# Side-chain replacements in a minibinder against an archease domain-containing protein

The target is an archease domain-containing protein from Cyclobacteriaceae.

Target sequence: MTEILLINLIRMKTVEYLPHIADIRMKIQGSTQEELFRAGMEGIGRILKTSVFESVAKADQIQQFSLDSVDITALLVEFLNEVLMYSHTQKAVFLKLEIGYIDEHKLTAKIFGIRVEDFDDDIKAVTYHEADVIINESGIFETIIVLDI

Starting binder sequence: MKLSKKEVFEEMLEEFKEDIDEDELKELFKDPEKFEEFAREVLRKLYEEDKEKYKKRYDSIMRLIIKYFIYVNQ

Structure prediction before any mutation:
């Protein structure tokens, strides 16, 4: 039990961009629900402007919000749409997430971002299409997220 | 990617025609904060009343909110 709990406490996240004709399909993973959400936010941010993630600039944009959703998949899609909305309204790329509370239905979050002059690519929406959060055979949270470009 | 006022407003009207009349929507269109409040209130009521309708309309309403803010900020 102790070794299994230690392995489950090790943080990890991944983003993978899959081939698509009209939209971007990103596959995201996280060792916990929190890391999955961080992976999703990073995936959006890298599409909007990847150079921000190579920058040493300090975050100068802060947003706080809460969500209440029907299931973990809906919560993730809604979280990513909030990030996208704030990215457009503040012209910022958000790269850090502080979670006050999270479960499969609810999230209290503070996101930190860097203001940019423009985006490399626009994202029009985060969609429910293909979104289905599962825990795979390795105990890792994962889903595909389809982004409307 | 320049969005026209006509295109954005027509999409707003089509989405919200059963929730608000056209004249009130024209006034909301001029005020981003009030439009967002209205759109989120529609979603809040759907969440409480009919979660299947909520899921269906969430995608279209959120897409429209984001499109509206892209238009406002271009």
């Amino acid at each position: 039990m102790t070794e299994i709990l230690l392995i489950n406490l090790i943080r990890m996240k991944t983003v993978e961009y899959l081939p698509h004709i009209a939209d971007i399909r990103m596959k995201i993973q996280g060792s916990t629900q929190e890391e999955l959400f961080r992976a999703g936010m990073e995936g959006i941010g890298r599409i909007l402007k990847t150079s921000v993630f190579e920058s040493v600039a300090k975050a100068d944009q802060i947003q706080q919000f809460s969500l209440d959703s029907v299931d973990i998949t809906a919560l993730l899609v809604e979280f990513l749409n909030e990030v996208l909305m704030y990215s457009h309204t503040q012209k910022a790329v958000f790269l850090k997430l502080e979670i006050g509370y999270i479960d499969e239905h609810k999230l209290t979050a503070k996101i930190f971002g860097i203001r940019v002059e423009d985006f490399d690519d626009d994202i029009k929406a985060v969609t429910y299409h293909e979104a289905d959060v599962i825990i795979n055979e390795s105990g890792i949270f994962e889903t595909i997220i389809v982004l409307d470009i | 990617m320049k969005l026209s006022k006509k295109e954005v407003f027509e999409e707003m009207l089509e989405e919200f025609k059963e929730d608000i009349d056209e004249d009130e929507l024209k006034e909301l269109f001029k005020d981003p904060e009030k439009f967002e409040e209205f759109a989120r209130e529609v979603l809040r009521k759907l969440y409480e009343e009919d979660k299947e309708k909520y899921k269906k309309r969430y995608d279209s309403i959120m897409r429209l909110i984001i499109k509206y803010f892209i238009y406002v900020n271009q």

All structures and binding changes described here are computed predictions, and none has been confirmed by measurement.

Mutant 1. Predicted affinity after K51R stands about level with that of the incumbent, the best design so far, which here is the starting binder. In binder helix 4, K51 rests against target V70, whereas arginine finds no lasting partner. That contact appears to contribute little, and K51 stays.

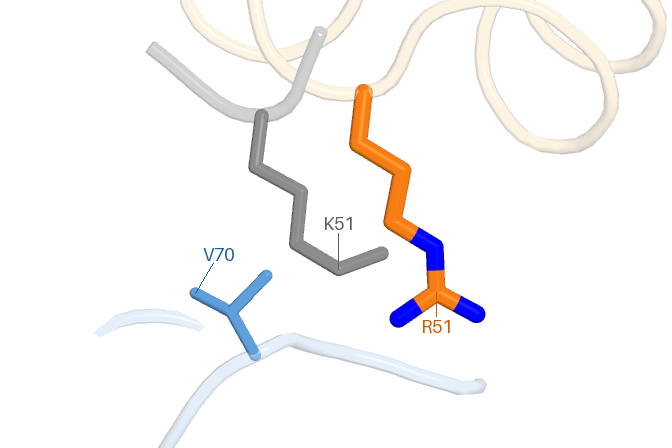
K51R beside target V70, with the old side chain in gray, the new one in orange and the target in blue. Each close-up shows one of several predicted models, with close polar atoms joined by dashes; the discussion ignores those that don't recur across predictions.

Mutant 2. With I66W in place, predicted binding falls sharply. Binder I66, in helix 4, nestles against target L84, M85 and H88. The tryptophan mutant cannot be placed on the target with confidence, so its contacts are unknown. A plausible reading is that the large indole ring does not fit where isoleucine does. I66 is kept.

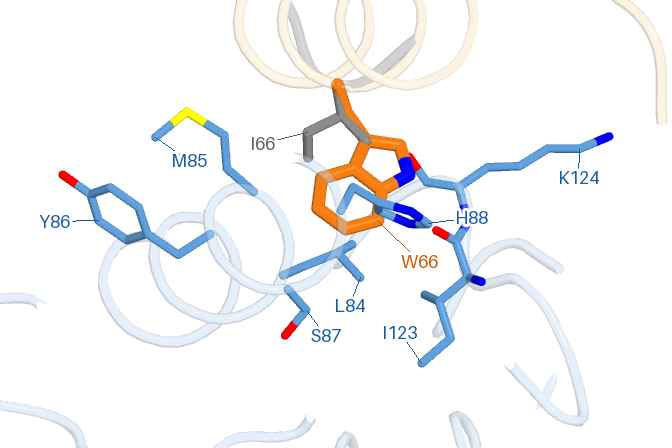
I66W laid onto the earlier design's pose, among target residues including L84, M85, H88 and K124.

Mutant 3. In a word, the predicted effect of K30E is neutral. Position 30 lies in binder helix 2, and neither lysine nor glutamate makes sustained contact with the target. Even a charge reversal can evidently pass unnoticed away from the interface. The incumbent is unchanged.

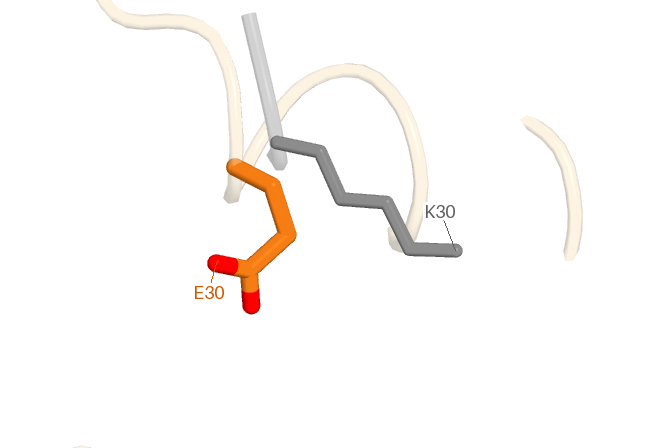
K30E, with no target residue near enough to be drawn.

Mutant 4. Versus the incumbent, E36V is predicted to bind about equally well. In binder helix 3, E36 lies against target M85, while valine has no regular contact. Elsewhere, binder M62 picks up target M85, and binder Y58 trades packing against target Y128 for a hydrogen bond to the backbone of target E78. These shifts may cancel out, and the replacement is not kept.

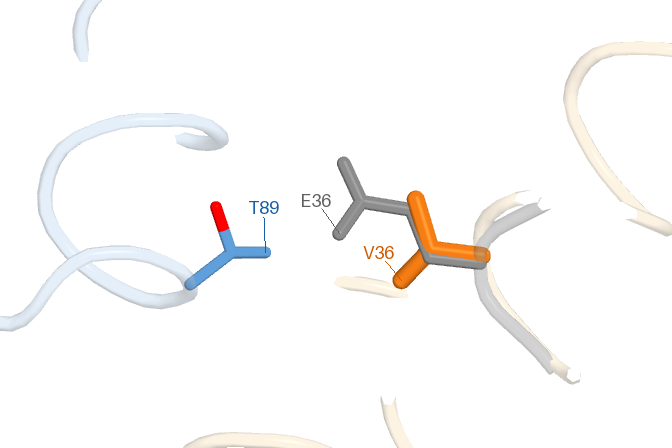
E36V near target T89, with the old binder laid onto the new pose.

Mutant 5. With the incumbent as the baseline, E36K greatly raises predicted affinity. Lysine preserves the contact with target M85 and adds a salt bridge to target E82. Helix 4 also adjusts: binder Y54 exchanges its hydrogen bond to target E78 for packing against target Y128, and binder Y58 gains contacts with target V77 and the E78 backbone. Binder F69 loses target T89, and binder N73 loses its bond to the target H88 backbone. Since simply removing the acid with valine makes little difference, lysine's pairing with E82 is the likely source of the gain. K36 is carried forward.

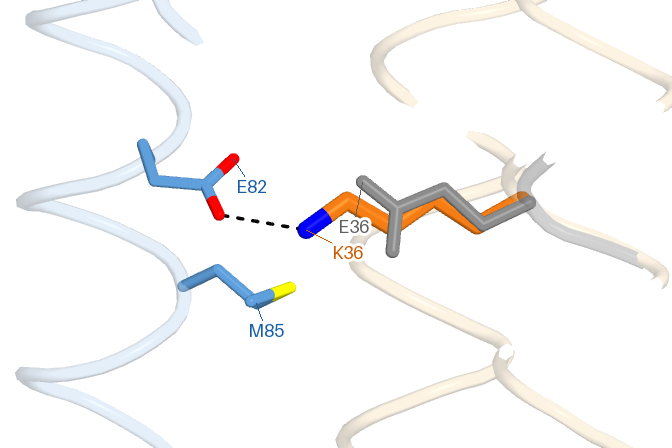
E36K with target E82 and M85, the old binder laid onto the new pose.

Mutant 6. Computed affinity after F69L stands below that of the incumbent. Both side chains, late in binder helix 4, touch target M85. Binder M62 and I65 gain contact with that methionine too, binder I66 loses target A125, and binder Y58 moves its hydrogen bond to target N81. These mixed changes do not clearly explain the loss. F69 stays.

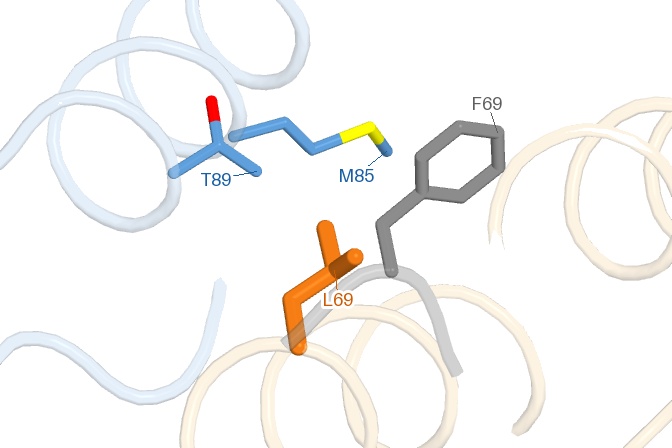
F69L alongside target M85 and T89.

Mutant 7. With R44K in place, predicted binding rises. Arginine at this position in binder helix 3 only grazes target D68, whereas lysine donates a hydrogen bond to its backbone. The charge is the same, so the benefit probably comes from geometry, with the shorter side chain placing its amine where the backbone carbonyl can accept it. K44 joins K36 in the incumbent.

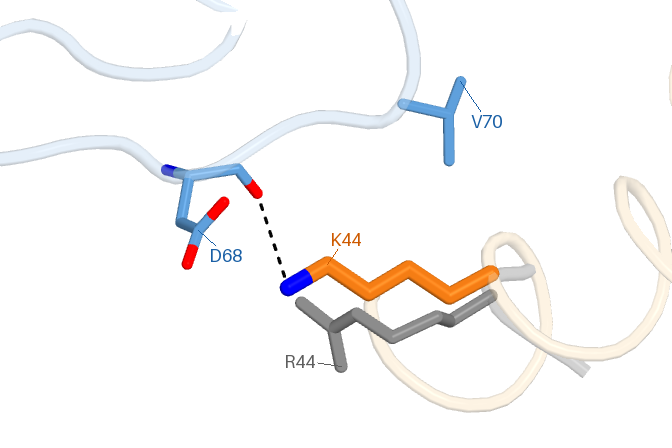
R44K next to target D68 and V70.

Mutant 8. The one-word forecast for F69W is worse. Tryptophan keeps phenylalanine's contact with target M85 and extends to target T89, while binder K55, further back along helix 4, loses target Y128. Touching more of the target locally does not guarantee a gain. As leucine also does worse, phenylalanine's size and shape seem to suit this spot, and it is retained.

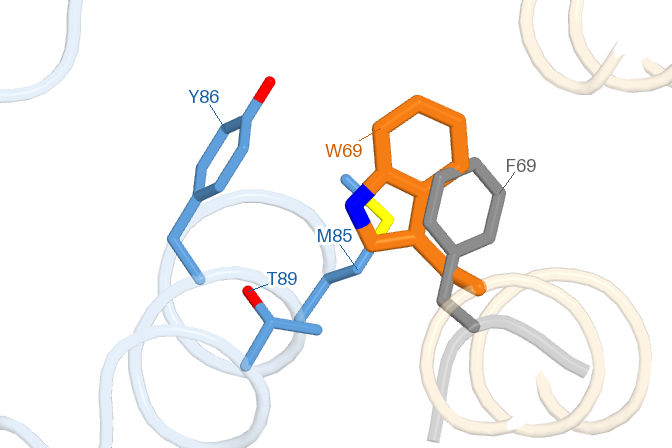
F69W with target M85, Y86 and T89.

Mutant 9. Versus the incumbent, I70T is expected to bind worse. Near the end of binder helix 4, I70 leans on target H88, but the smaller, more polar threonine only brushes target H88 and T89. The likely cost is lost packing against the histidine. I70 remains.

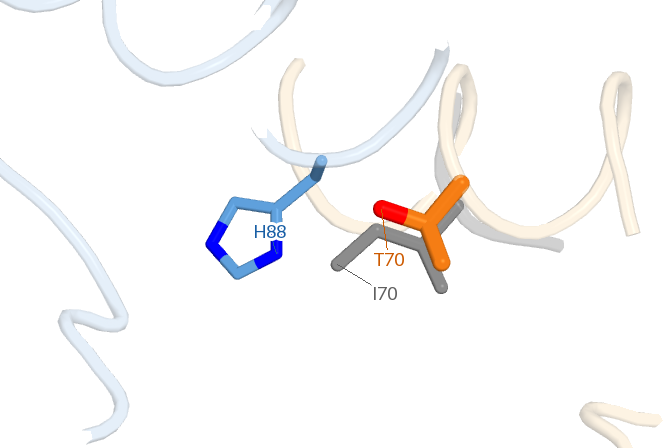
I70T beside target H88.

Mutant 10. Taking the incumbent as the baseline, I66R greatly lowers modelled affinity. In the incumbent, I66 sits against target L84, M85 and A125. Arginine keeps only L84 of these, but lies along target K124 and hydrogen-bonds to its backbone and to target H88. Binder Y58, D59 and M62 gain contacts as well. Apparently none of this repays the cost of putting a charged group into a largely nonpolar patch, and the replacement is dropped.

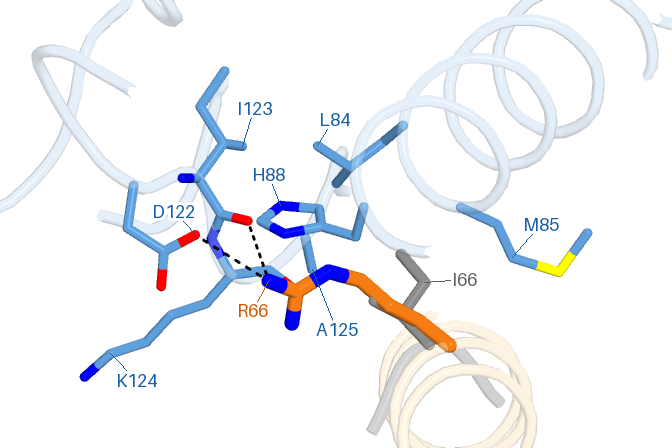
I66R among target residues including L84, M85, H88, K124 and A125.

Mutant 11. Predicted affinity after K36R stands below that of the incumbent. Both residues form a salt bridge from binder helix 3 to target E82, so the contacts do not account for the difference. Lysine's compact amine may fit better than arginine's broad guanidinium group, which would mean that charge is only part of the requirement. K36 stays.

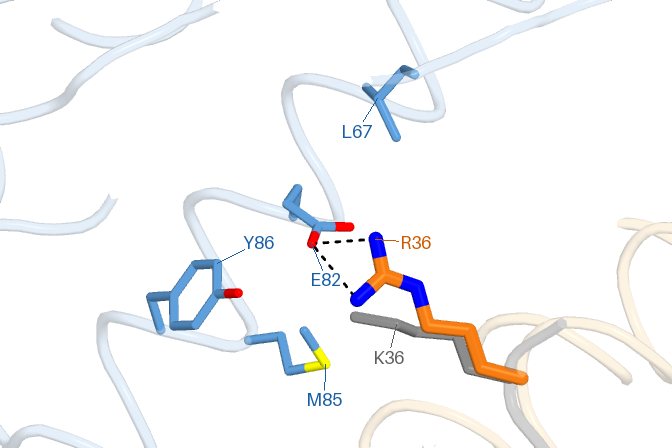
K36R with target L67, E82, M85 and Y86.

Mutant 12. With Y47I in place, computed binding falls steeply. In binder helix 3, Y47 lies against target V70 and hydrogen-bonds to target D71. Isoleucine keeps the nonpolar contact but has no hydroxyl to offer the aspartate. Binder Y54 and Y58 gain hydrogen bonds to target E78 and N81, while binder I66 loses target A125. The bond to D71 probably matters, although this mutant cannot separate the hydroxyl's role from the ring's. Y47 is kept.

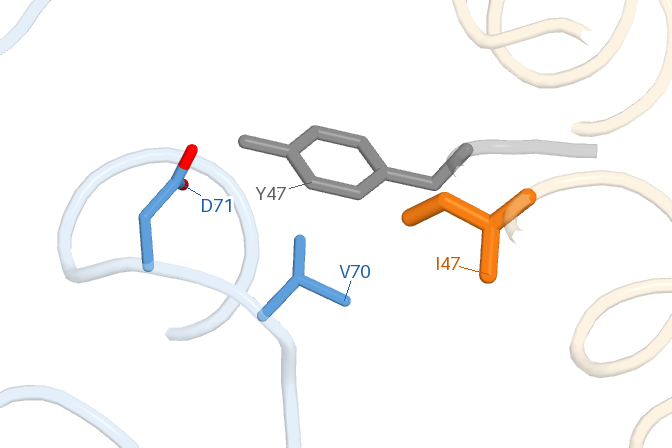
Y47I next to target V70 and D71.

Mutant 13. Summed up briefly, the prediction for I66S is much worse. Of isoleucine's target partners L84, M85 and A125, serine holds only M85, and a new salt bridge from binder K44 to target D68 does not make up the difference. Together with tryptophan and arginine, this small polar residue suggests that the site needs a hydrophobic side chain of moderate size. I66 remains.

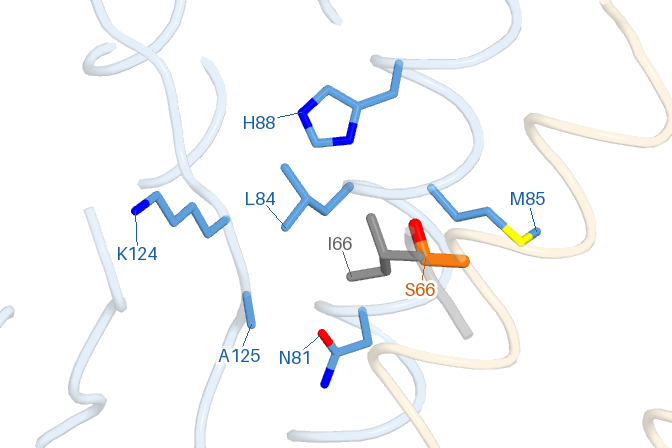
I66S amid target N81, L84, M85, H88, K124 and A125.

Mutant 14. Versus the incumbent, R40V is modelled to bind about as well. R40, in binder helix 3, forms a salt bridge with target E82, while valine makes no persistent contact. The bridge seems dispensable, perhaps because binder K36 already pairs with the same glutamate. With nothing gained, R40 stays.

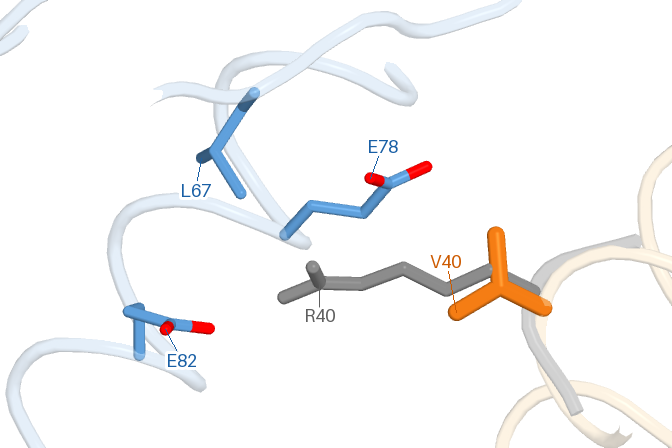
R40V near target L67, E78 and E82.

Mutant 15. Relative to the incumbent, R63T lowers predicted affinity. From binder helix 4, R63 reaches target D148 to form a salt bridge. Threonine, short and uncharged, makes only glancing contact with target K124, A125 and D148. Unlike the bridge from binder position 40, this one appears to contribute, so R63 is retained.

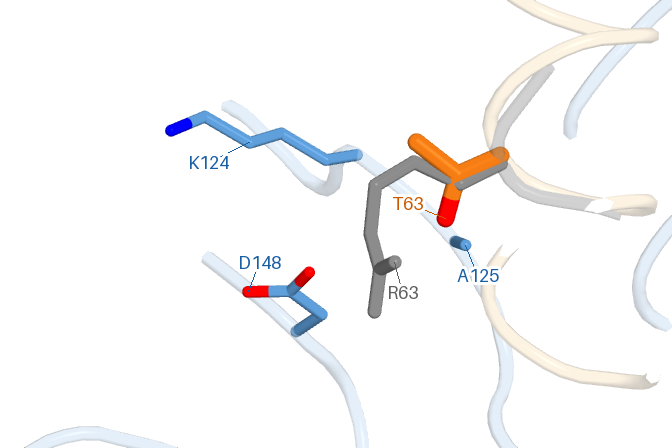
R63T with target K124, A125 and D148.

Mutant 16. Modelled affinity after Y58M stands far above that of the incumbent. In binder helix 4, Y58 contacts target V77, E78 and Y128 and hydrogen-bonds to the E78 backbone. Methionine gives up that bond, keeps the packing and also reaches target A74. Binder M62 gains target E78, while binder I66 loses target A125. A flexible nonpolar chain probably follows this surface more closely than a rigid ring does. M58 is carried forward.

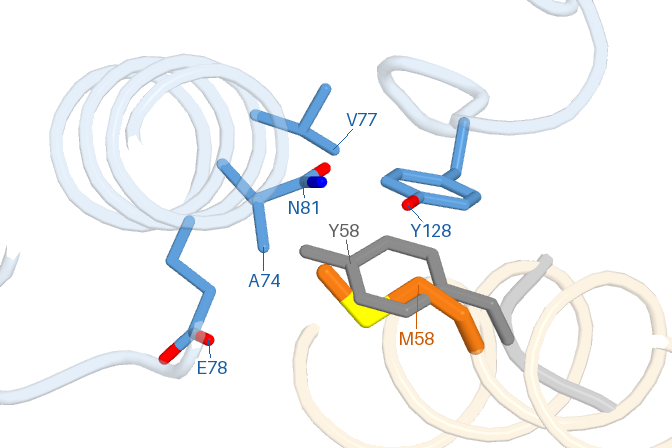
Y58M among target A74, V77, E78, N81 and Y128.

Mutant 17. With R40T in place, predicted binding stays about level. In the current incumbent, R40 bridges from helix 3 to both target E78 and E82, whereas threonine merely skims target D68. This agrees with the valine result. Salt bridges can yield little when their attraction is offset by the cost of shedding water, which may be the case here. The incumbent is unchanged.

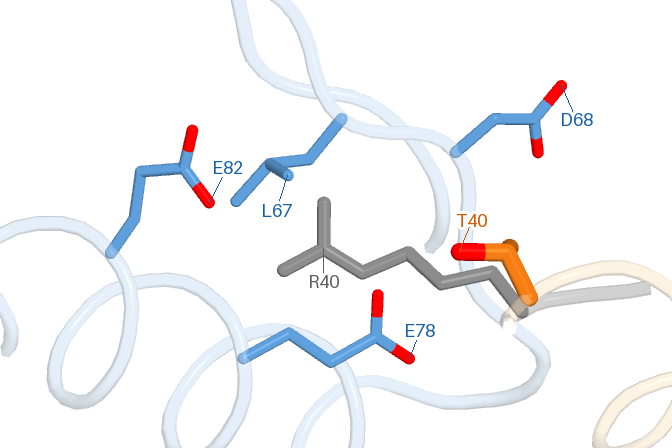
R40T near target L67, D68, E78 and E82.

Mutant 18. In a word, the computed effect of I70R is neutral. Arginine maintains the packing from helix 4 against target H88 and adds a salt bridge to target D122, while binder I66 regains target A125. Set beside threonine, this suggests that reaching H88 matters more than being nonpolar, although the added contacts bring no clear benefit. I70 stays.

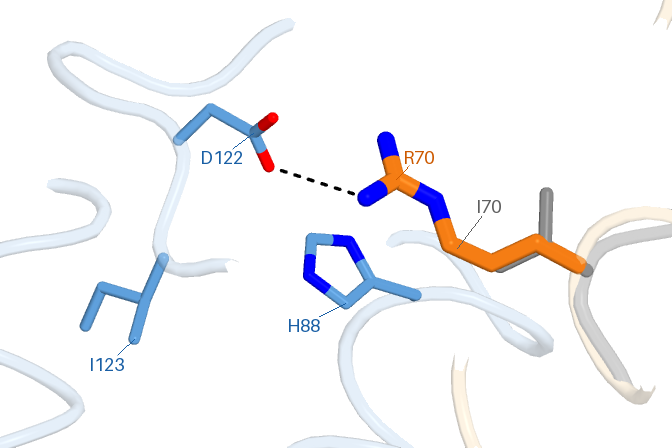
I70R with target H88, D122 and I123.

The best design overall is mutant 16, which carries E36K, R44K and Y58M. It is predicted to bind far better than the starting binder, and its interface is modelled with confidence.

Final binder sequence: MKLSKKEVFEEMLEEFKEDIDEDELKELFKDPEKFKEFAREVLKKLYEEDKEKYKKRMDSIMRLIIKYFIYVNQ

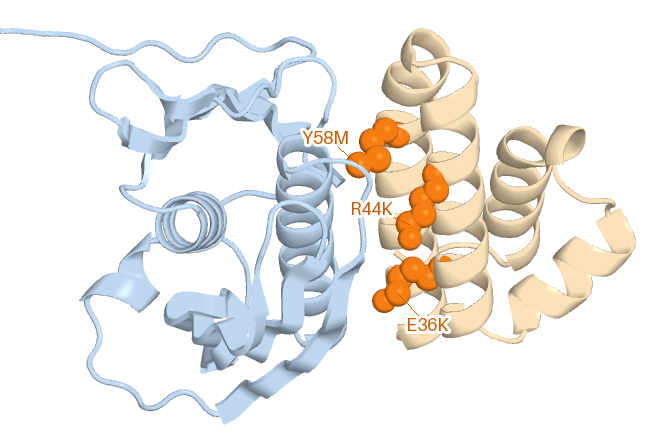
The whole final complex, with the target in pale blue, the binder in pale orange and the side chains that differ from the start as orange spheres.

Against this target, the predictions favor a binder whose helix 3 meets the acidic residues with well-fitted polar groups. That means lysine at binder position 36 for target E82, lysine at 44 for target D68, and tyrosine at 47 for target V70 and D71. Arginine is a poorer choice at both lysine positions despite its matching charge.

Along binder helix 4, they mainly favor nonpolar packing: methionine at 58 against target A74, V77, E78 and Y128, isoleucine at 66 against target L84 and M85, and phenylalanine at 69 against target M85. Binder position 70 needs enough reach to rest on target H88, which isoleucine and arginine both supply, and arginine at 63 provides a partner for target D148.

The replacements to avoid most, by these predictions, are a very bulky, charged or small polar residue at binder position 66 and isoleucine in place of Y47. Leucine or tryptophan at 69 and threonine at 63 or 70 also cost predicted affinity. Binder positions 30, 40 and 51 tolerate the replacements tried but gain nothing from them.